# Editing a minibinder against azurin

The target was azurin from Achromobacter denitrificans.

Target sequence: AQCEATIESNDAMQYNLKEMVVDKSCKQFTVHLKHVGKMAKVAMGHNWVLTKEADKQGVATDGMNAGLAQDYVKAGDTRVIAHTKVIGGGESDSVTFDVSKLTPGEAYAYFCSFPGHWAMMKGTLKLSN

Starting binder: DDEIERALMKSPYKSVEESEDRGILRRFLRILEEPLKAFEKEAKEEGDKMAKIMVRVARRSIRRLRRRLSQ

In silico complex, binder last:
Amino acid sequence: AQCEATIESNDAMQYNLKEMVVDKSCKQFTVHLKHVGKMAKVAMGHNWVLTKEADKQGVATDGMNAGLAQDYVKAGDTRVIAHTKVIGGGESDSVTFDVSKLTPGEAYAYFCSFPGHWAMMKGTLKLSN
Amino acid sequence: DDEIERALMKSPYKSVEESEDRGILRRFLRILEEPLKAFEKEAKEEGDKMAKIMVRVARRSIRRLRRRLSQ
């Protein structure tokens, strides 16, 4: 089973995927985020933040106040299952999380928490089967 | 140009617009000030076509949000 995925982001506030499926046989899952654009982190930075769908808005708004130095994720936010750093054009970052943190049937979302990005840059994540 | 922007991209700040909390809106606009300035500069100087379209969409969205705050 494939226990990793690559997702791209760009200078137009887009991911290249709308959905991710985690095989339930995986113990851990790794997400590789790439920024295929050219713009600096401060201008068009992107991350990949995984939460329950219900927690997305709160995590995103609290992340605004955390600032770029904290990757726009509130420190100690227990609603965040996993997140990458904020990266700029030409950069990459990866995050690995335990699949046991996911509950079958629960709705999960991934999004970019850079201020103003999460309406455009979002997707769903679910366990297979 | 405006039709293309509407067709390709809805408000990039829709999630903030969907919040009725004026405090969140004020914080968003303040926090976005520096990033948006940098975005506009880099898109103008080195941005591709889609990035330049996104700058225009972002500006339009910010004007709408400021109007809501002034009501």

Every structure and outcome here was computed rather than measured, reflecting how a structure predictor rated each variant's interface.

## Round 1: M9→I/S15→Y/M50→F

Binder M9 and S15 lay in helix 1 and M50 in helix 3, with no assignable contacts because the starting design had no reliable placement. The variant ranked far better and became the parent. Y15 rested against azurin's A119 and F50 against its A12, while I9 found no lasting partner. The two rings may have anchored separate helices, though neither was tested alone.

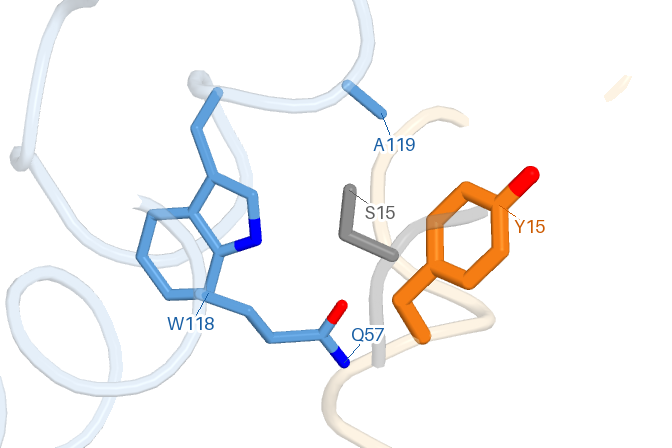
S15→Y is shown with the old side chain gray, the new one orange, and azurin's Q57, W118 and A119 blue. Each close-up shows one of several predicted models, with close polar atoms joined by dashes; a bond that most other predictions lack is treated as absent in the text.

## Round 2: Y13→N/R27→L/F39→M

Y13 in helix 1 touched azurin's G116. In helix 2, R27 met target M64 and N65, and F39 covered target M39 and M44. The calculation strongly disfavored the variant. It had no dependable docking, perhaps because two aromatic surfaces were removed at once.

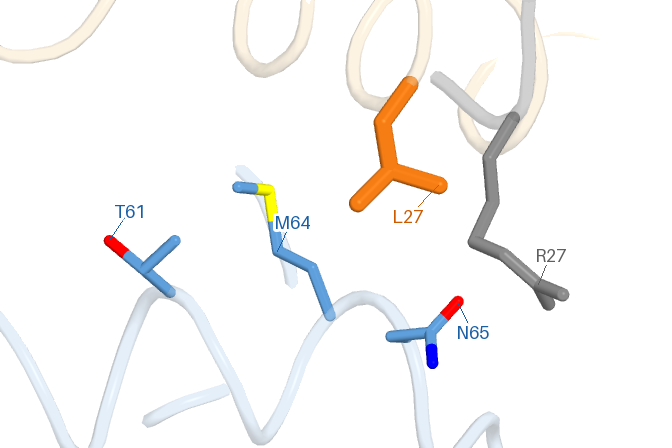
R27→L is shown with azurin's T61, M64 and N65.

## Round 3: V16→L/E42→M/F50→M

V16 in helix 1 contacted target M64 and W118, E42 in helix 2 formed a salt bridge with target K38, and F50 touched target A12. The modelled interaction got stronger, and all three edits were kept.

L16 now met azurin's M64 and P115, M42 lay along its K38 and M39, and M50 reached its D11, A12 and M39. Binder D48 took over the salt bridge. Flexible methionines probably fitted well around target M39, while the neighboring lysine still had a charged partner.

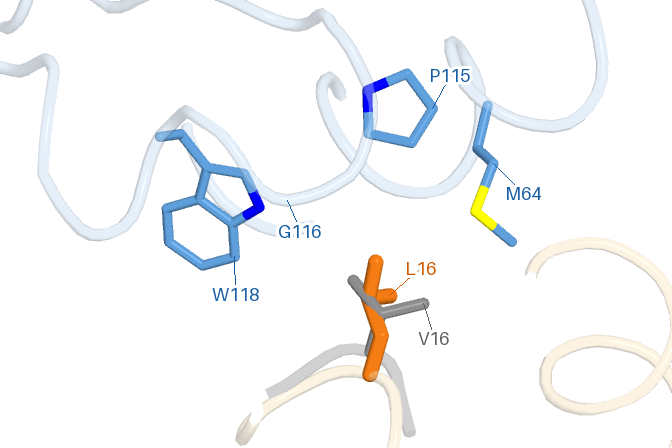
V16→L appears among azurin's M64, P115, G116 and W118.

## Round 4: L8→K/I9→M/K14→R

In helix 1, L8 leaned on target M120, whereas I9 and K14 had no consistent contacts. This combination ranked far worse. None of the new residues engaged azurin steadily, and binder L16 and I24 both left target M64, suggesting a shift that spread beyond the edited sites.

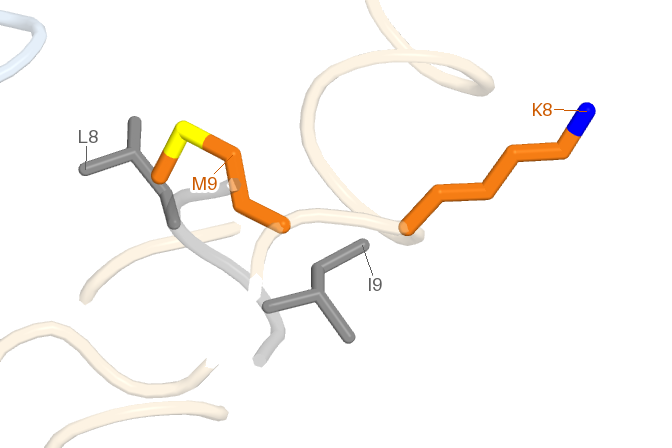
L8→K/I9→M is shown with the old binder overlaid on the new pose and no azurin residue near enough to draw.

## Round 5: L8→W/P35→R/M50→L

L8 touched azurin's M120, P35 in helix 2 its A43, and M50 its D11, A12 and M39. The variant underperformed badly in silico. W8 met target M13 and M44, and W8 and R35 hydrogen-bonded to the target backbone at A12 and P115, respectively. L50 kept only target A12. Accommodating the bulkier residues may have cost more than the new bonds returned.

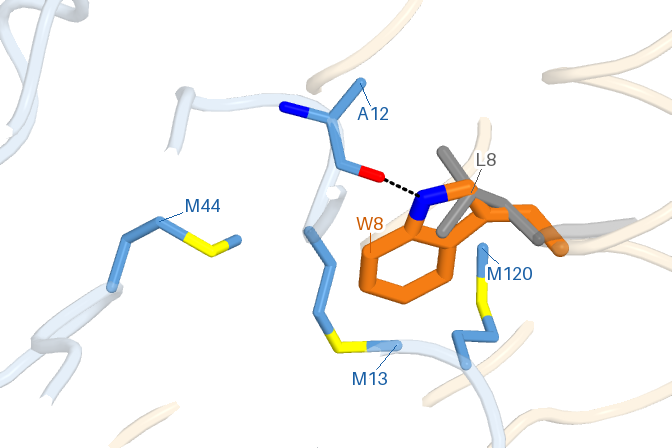
L8→W is drawn with azurin's A12, M13, M44 and M120.

## Round 6: L8→K/P35→A

The parent's L8 and P35 still sat against target M120 and A43, respectively. These edits were predicted to be neutral and were not kept. A35 preserved the proline's contact, while K8 only grazed target M120. New hydrogen bonds from binder D1 and E5 may have offset the lost packing.

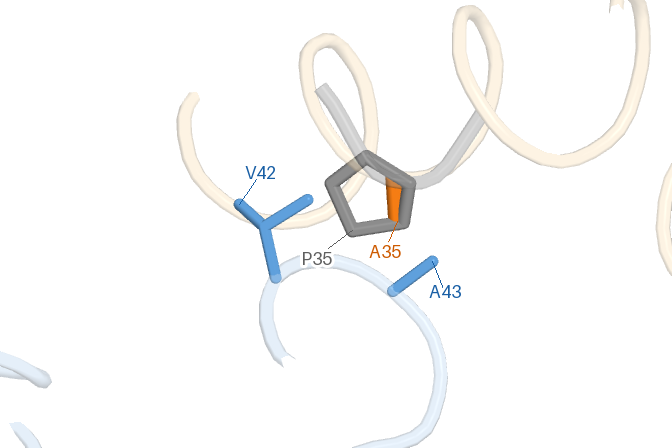
P35→A is seen beside azurin's V42 and A43.

## Round 7: P12→A/P35→A

P12 in helix 1 contacted azurin's M13 and M120, and P35 its A43. The pair outperformed the parent in silico and was carried forward. Both alanines kept those partners, while L16 gained target W118 and I31 gained target Y72. Alanine supplies the backbone NH that proline lacks, so more regular helices are a plausible explanation.

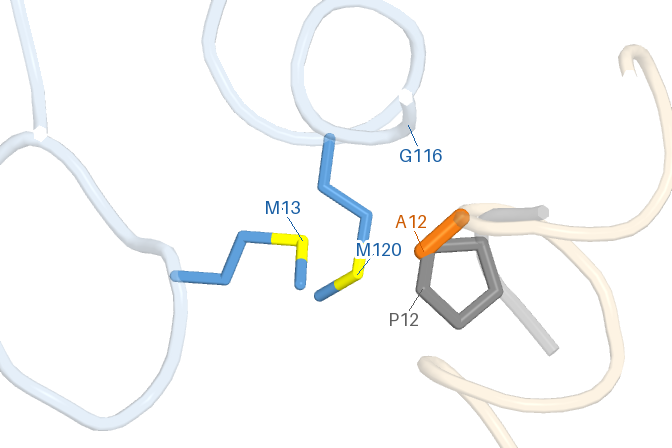
P12→A is shown with azurin's M13, G116 and M120.

## Round 8: D2→E/I9→M/Y15→V

D2 and I9 in helix 1 had no regular partners, while Y15 hydrogen-bonded to target Q57 and lay against target W118. The ranking hardly moved, and the parent stayed. E2 and M9 remained unengaged and V15 only brushed the surface, but Y13 gained a backbone hydrogen bond with target G116. The tyrosine at 15 therefore looked dispensable.

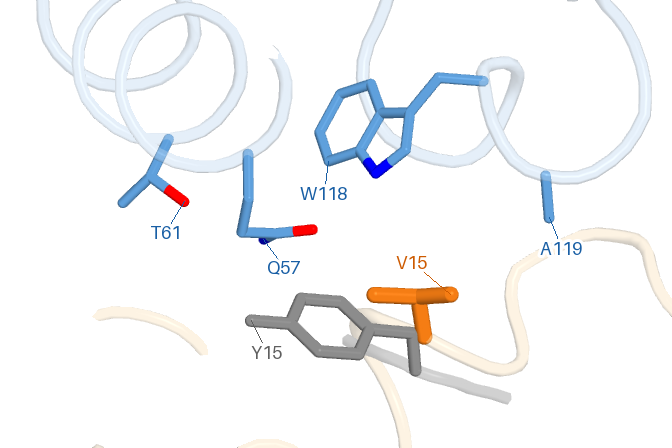
Y15→V appears with azurin's Q57, T61, W118 and A119.

## Round 9: Y15→K/F28→Q/A38→L

Y15 met azurin's Q57 and W118. In helix 2, F28 covered target M64, P115 and G116, and A38 skimmed target V42 and A43. The edits were predicted to be highly deleterious. The binder could not be placed reliably; polar glutamine facing a hydrophobic patch is one possible cause, crowding by L38 another.

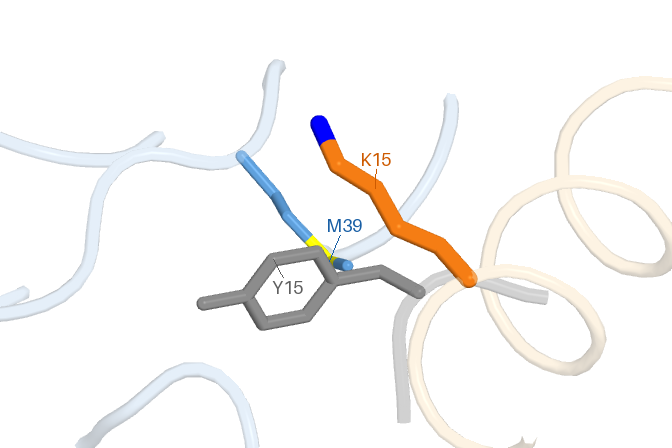
Y15→K is shown with azurin's M39, the old binder superposed on the new pose.

## Round 10: Y15→S/A35→P/M42→E

These edits restored starting residues where Y15 touched azurin's Q57 and W118, A35 its A43, and M42 its K38 and M39. The modelled interaction became much weaker. No trustworthy arrangement emerged. Proline and glutamate had both been tolerated in an earlier parent, so the cost may have come from serine or from the combination.

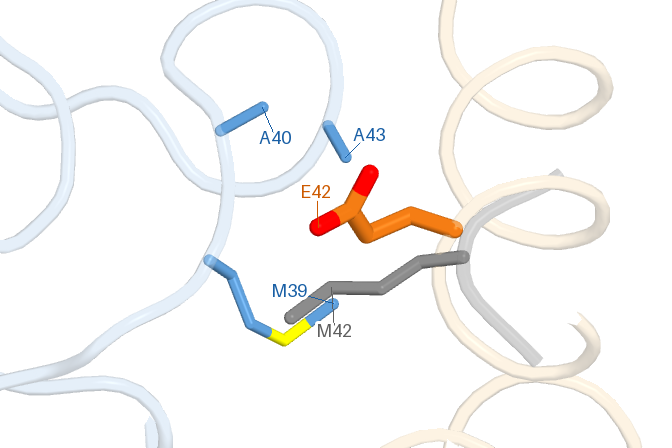
M42→E is shown with azurin's M39, A40 and A43, the old binder overlaid on the new pose.

## Round 11: S11→V/Y13→I/Y15→I

Along helix 1, S11 grazed azurin's A119 and M120, Y13 met its M13 and G116, and Y15 its Q57 and W118. The result ranked far below the parent. V11 settled against target A119 and M120, and I15 against target G116 and A119, but binder I13 and A12 lost their hold. Three β-branched residues, which suit helices less well, may have distorted this stretch.

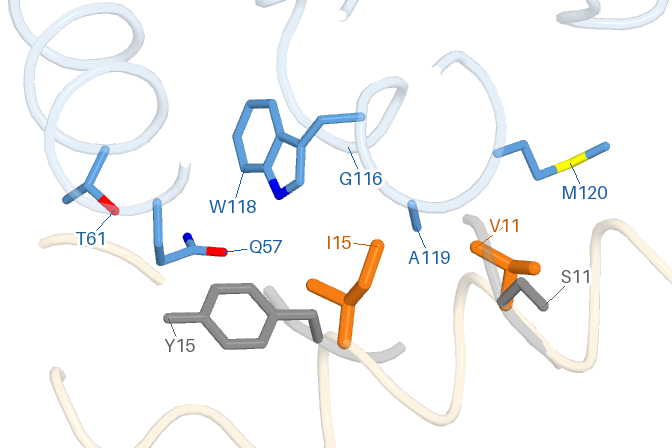
S11→V/Y15→I is drawn with azurin's Q57, T61, G116, W118, A119 and M120.

## Round 12: F39→L/M50→F

F39 spanned azurin's M39, A43 and M44, and M50 its D11, A12 and M39. The pair was heavily disfavored by the calculation. L39 no longer reached target M44, and F50 missed target M39. Both residues remained hydrophobic, so reach and shape probably mattered.

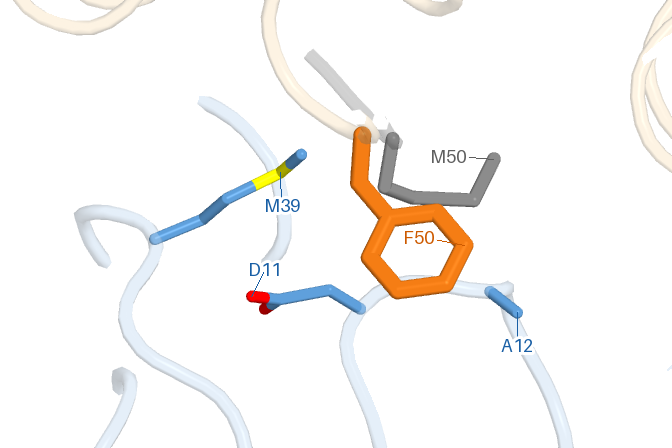
M50→F is seen with azurin's D11, A12 and M39.

## Round 13: R27→L/M42→Y/M50→W

R27 hydrogen-bonded to the backbone of target M64 and touched target N65, while M42 and M50 flanked target M39. The modelled interaction weakened sharply. Y42 added hydrogen bonds to azurin's backbone at K38 and A40, but L27 lost the arginine's bond and W50 retained only target A12. Rigid rings may have fitted this corner less well than methionines.

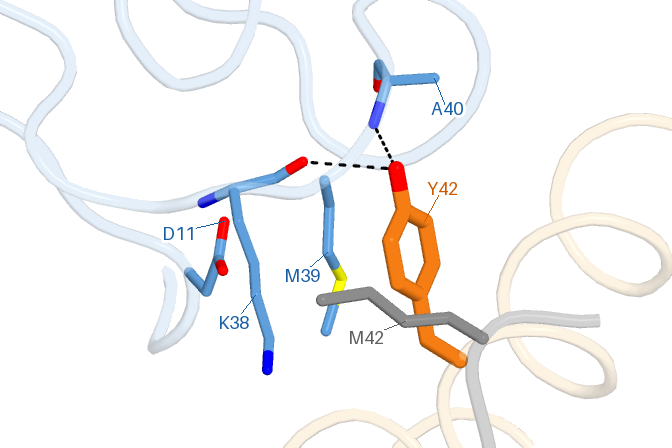
M42→Y appears with azurin's D11, K38, M39 and A40.

## Round 14: Y13→F/I31→F/A51→L

Y13 touched azurin's M13 and G116, I31 in helix 2 met its M64, Y72 and P115, and A51 in helix 3 just reached its M39. The variant fell far short in silico. It had no well-defined binding mode, possibly because the larger residues at 31 and 51 overfilled the interface.

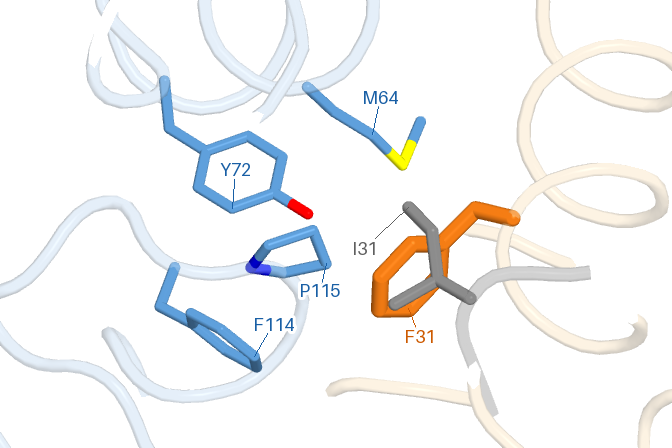
I31→F is shown among azurin's M64, Y72, F114 and P115.

## Round 15: Y13→F/L16→V/A35→R

Y13 lay against azurin's M13 and G116, L16 against its M64, P115 and W118, and A35 against its A43. This set ranked much worse. F13 kept the tyrosine's partners, V16 held only target W118, and R35 hydrogen-bonded to the target backbone at A43 and P115. As in round 5, arginine may have been too large for the site.

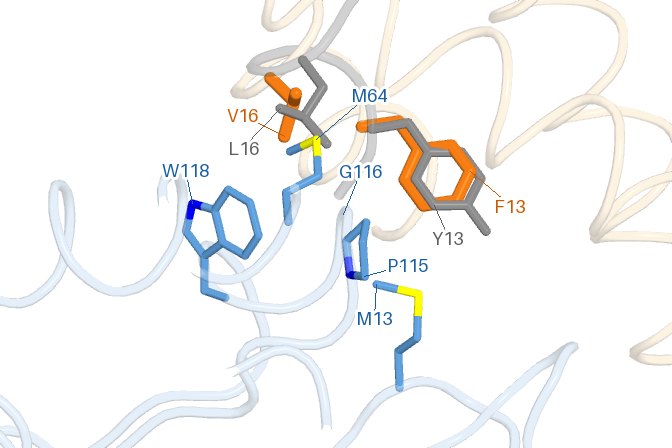
Y13→F/L16→V is drawn with azurin's M13, M64, P115, G116 and W118.

## Round 16: L8→K/I9→M/Y15→V

L8 contacted azurin's M13 and M120, I9 had no stable partner, and Y15 engaged target Q57 and W118. The calculation favored this variant, which became the parent.

K8 stayed on target M120, V15 made only glancing contact, and M9 now lay across target A12, M13 and M120. That added hydrophobic packing may explain the gain. It appeared to depend on context, because M9 had found no steady contact in rounds 4 and 8, each of which shared two of these edits.

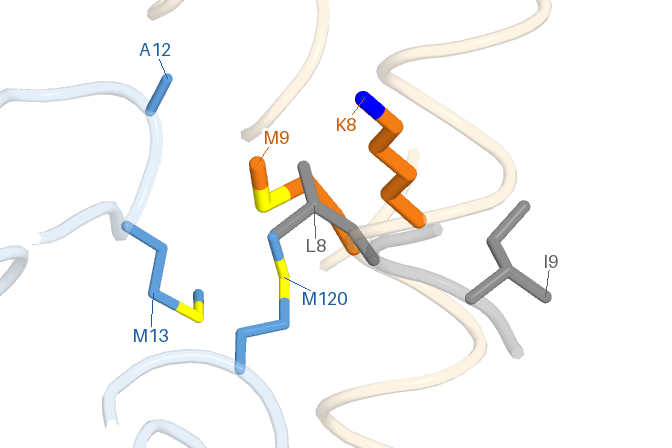
L8→K/I9→M is shown with azurin's A12, M13 and M120.

## Round 17: L16→V/I24→L/M42→D

L16 touched azurin's M64, P115 and W118, I24 in helix 2 its M64, and M42 its K38 and M39. The modelled interaction was essentially unchanged, so the parent was retained. V16 lost target P115 and D42 scarcely reached target M39, while L24 added target T61. The contacts do not clearly explain why the losses cost so little.

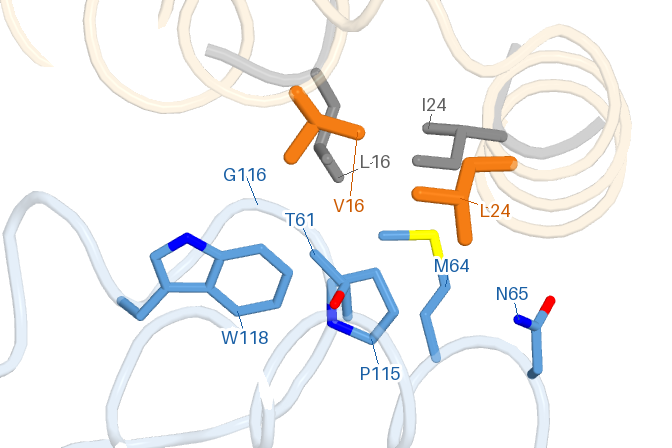
L16→V/I24→L appears with azurin's T61, M64, N65, P115, G116 and W118.

## Round 18: Y13→Q/A51→M

Y13 rested on azurin's M13 and G116, and A51 lightly touched its M39. The pair was predicted to be strongly deleterious. No reliable complex was modelled. Losing the ring or crowding position 51 could each have been responsible.

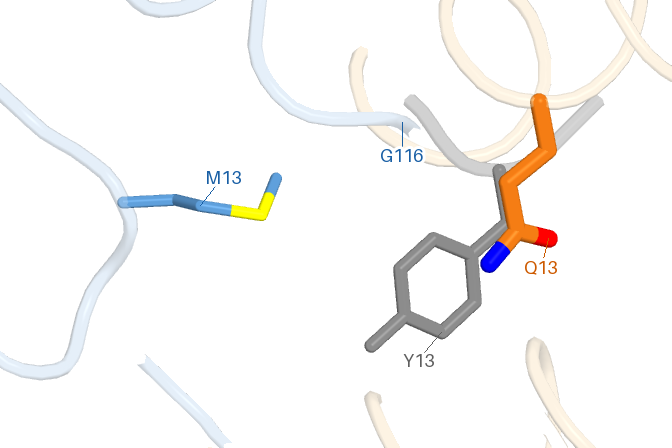
Y13→Q is seen with azurin's M13 and G116.

## The resulting design

The best design came from round 16 and ranked far above the start. It carried L8→K/P12→A/S15→V/V16→L/P35→A/E42→M, with M9 and M50 restored along the way.

Final binder: DDEIERAKMKSAYKVLEESEDRGILRRFLRILEEALKAFEKMAKEEGDKMAKIMVRVARRSIRRLRRRLSQ

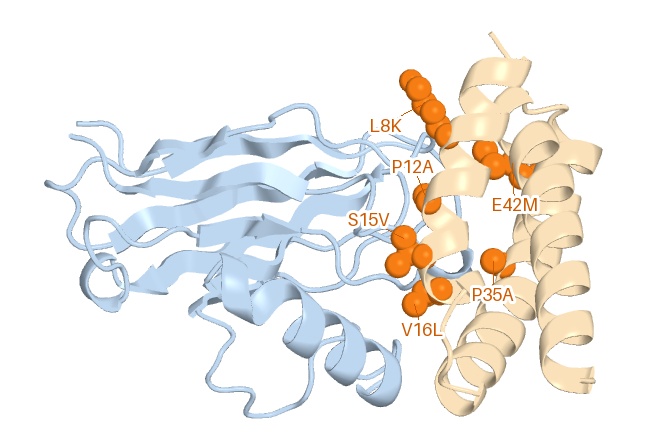
The final complex shows azurin in pale blue, the binder in pale orange, and side chains differing from the start as orange spheres.

## What azurin wants from a binder

The predictions favored close hydrophobic coverage of azurin's methionine-rich surface. Aromatic binder residues sat at three sites: Y13 on target M13 and G116, F28 on target M64, P115 and G116, and F39 on target M39, A43 and M44. Aliphatic L16, I24 and I31 filled in around target M64 and P115. Flexible methionines completed the cover, with M9 near azurin's M13 and M120, M42 and M50 around its M39, and M54 on its M44.

Alanines at binder positions 12 and 35 were preferred to the pair of prolines. The polar contacts came from R27, hydrogen-bonded to target N65, and from acidic E46 and D48, both paired with target K38. Binder positions 8, 15 and 42 accepted quite different residues in some backgrounds.

The calculation disfavored every variant that replaced binder Y13, R27, F28 or F39, enlarged I31, A38 or A51, or put arginine at 35. Those edits always came with others, so their individual costs remain inferences. Extra hydrogen bonds repeatedly failed to rescue variants that lost existing packing.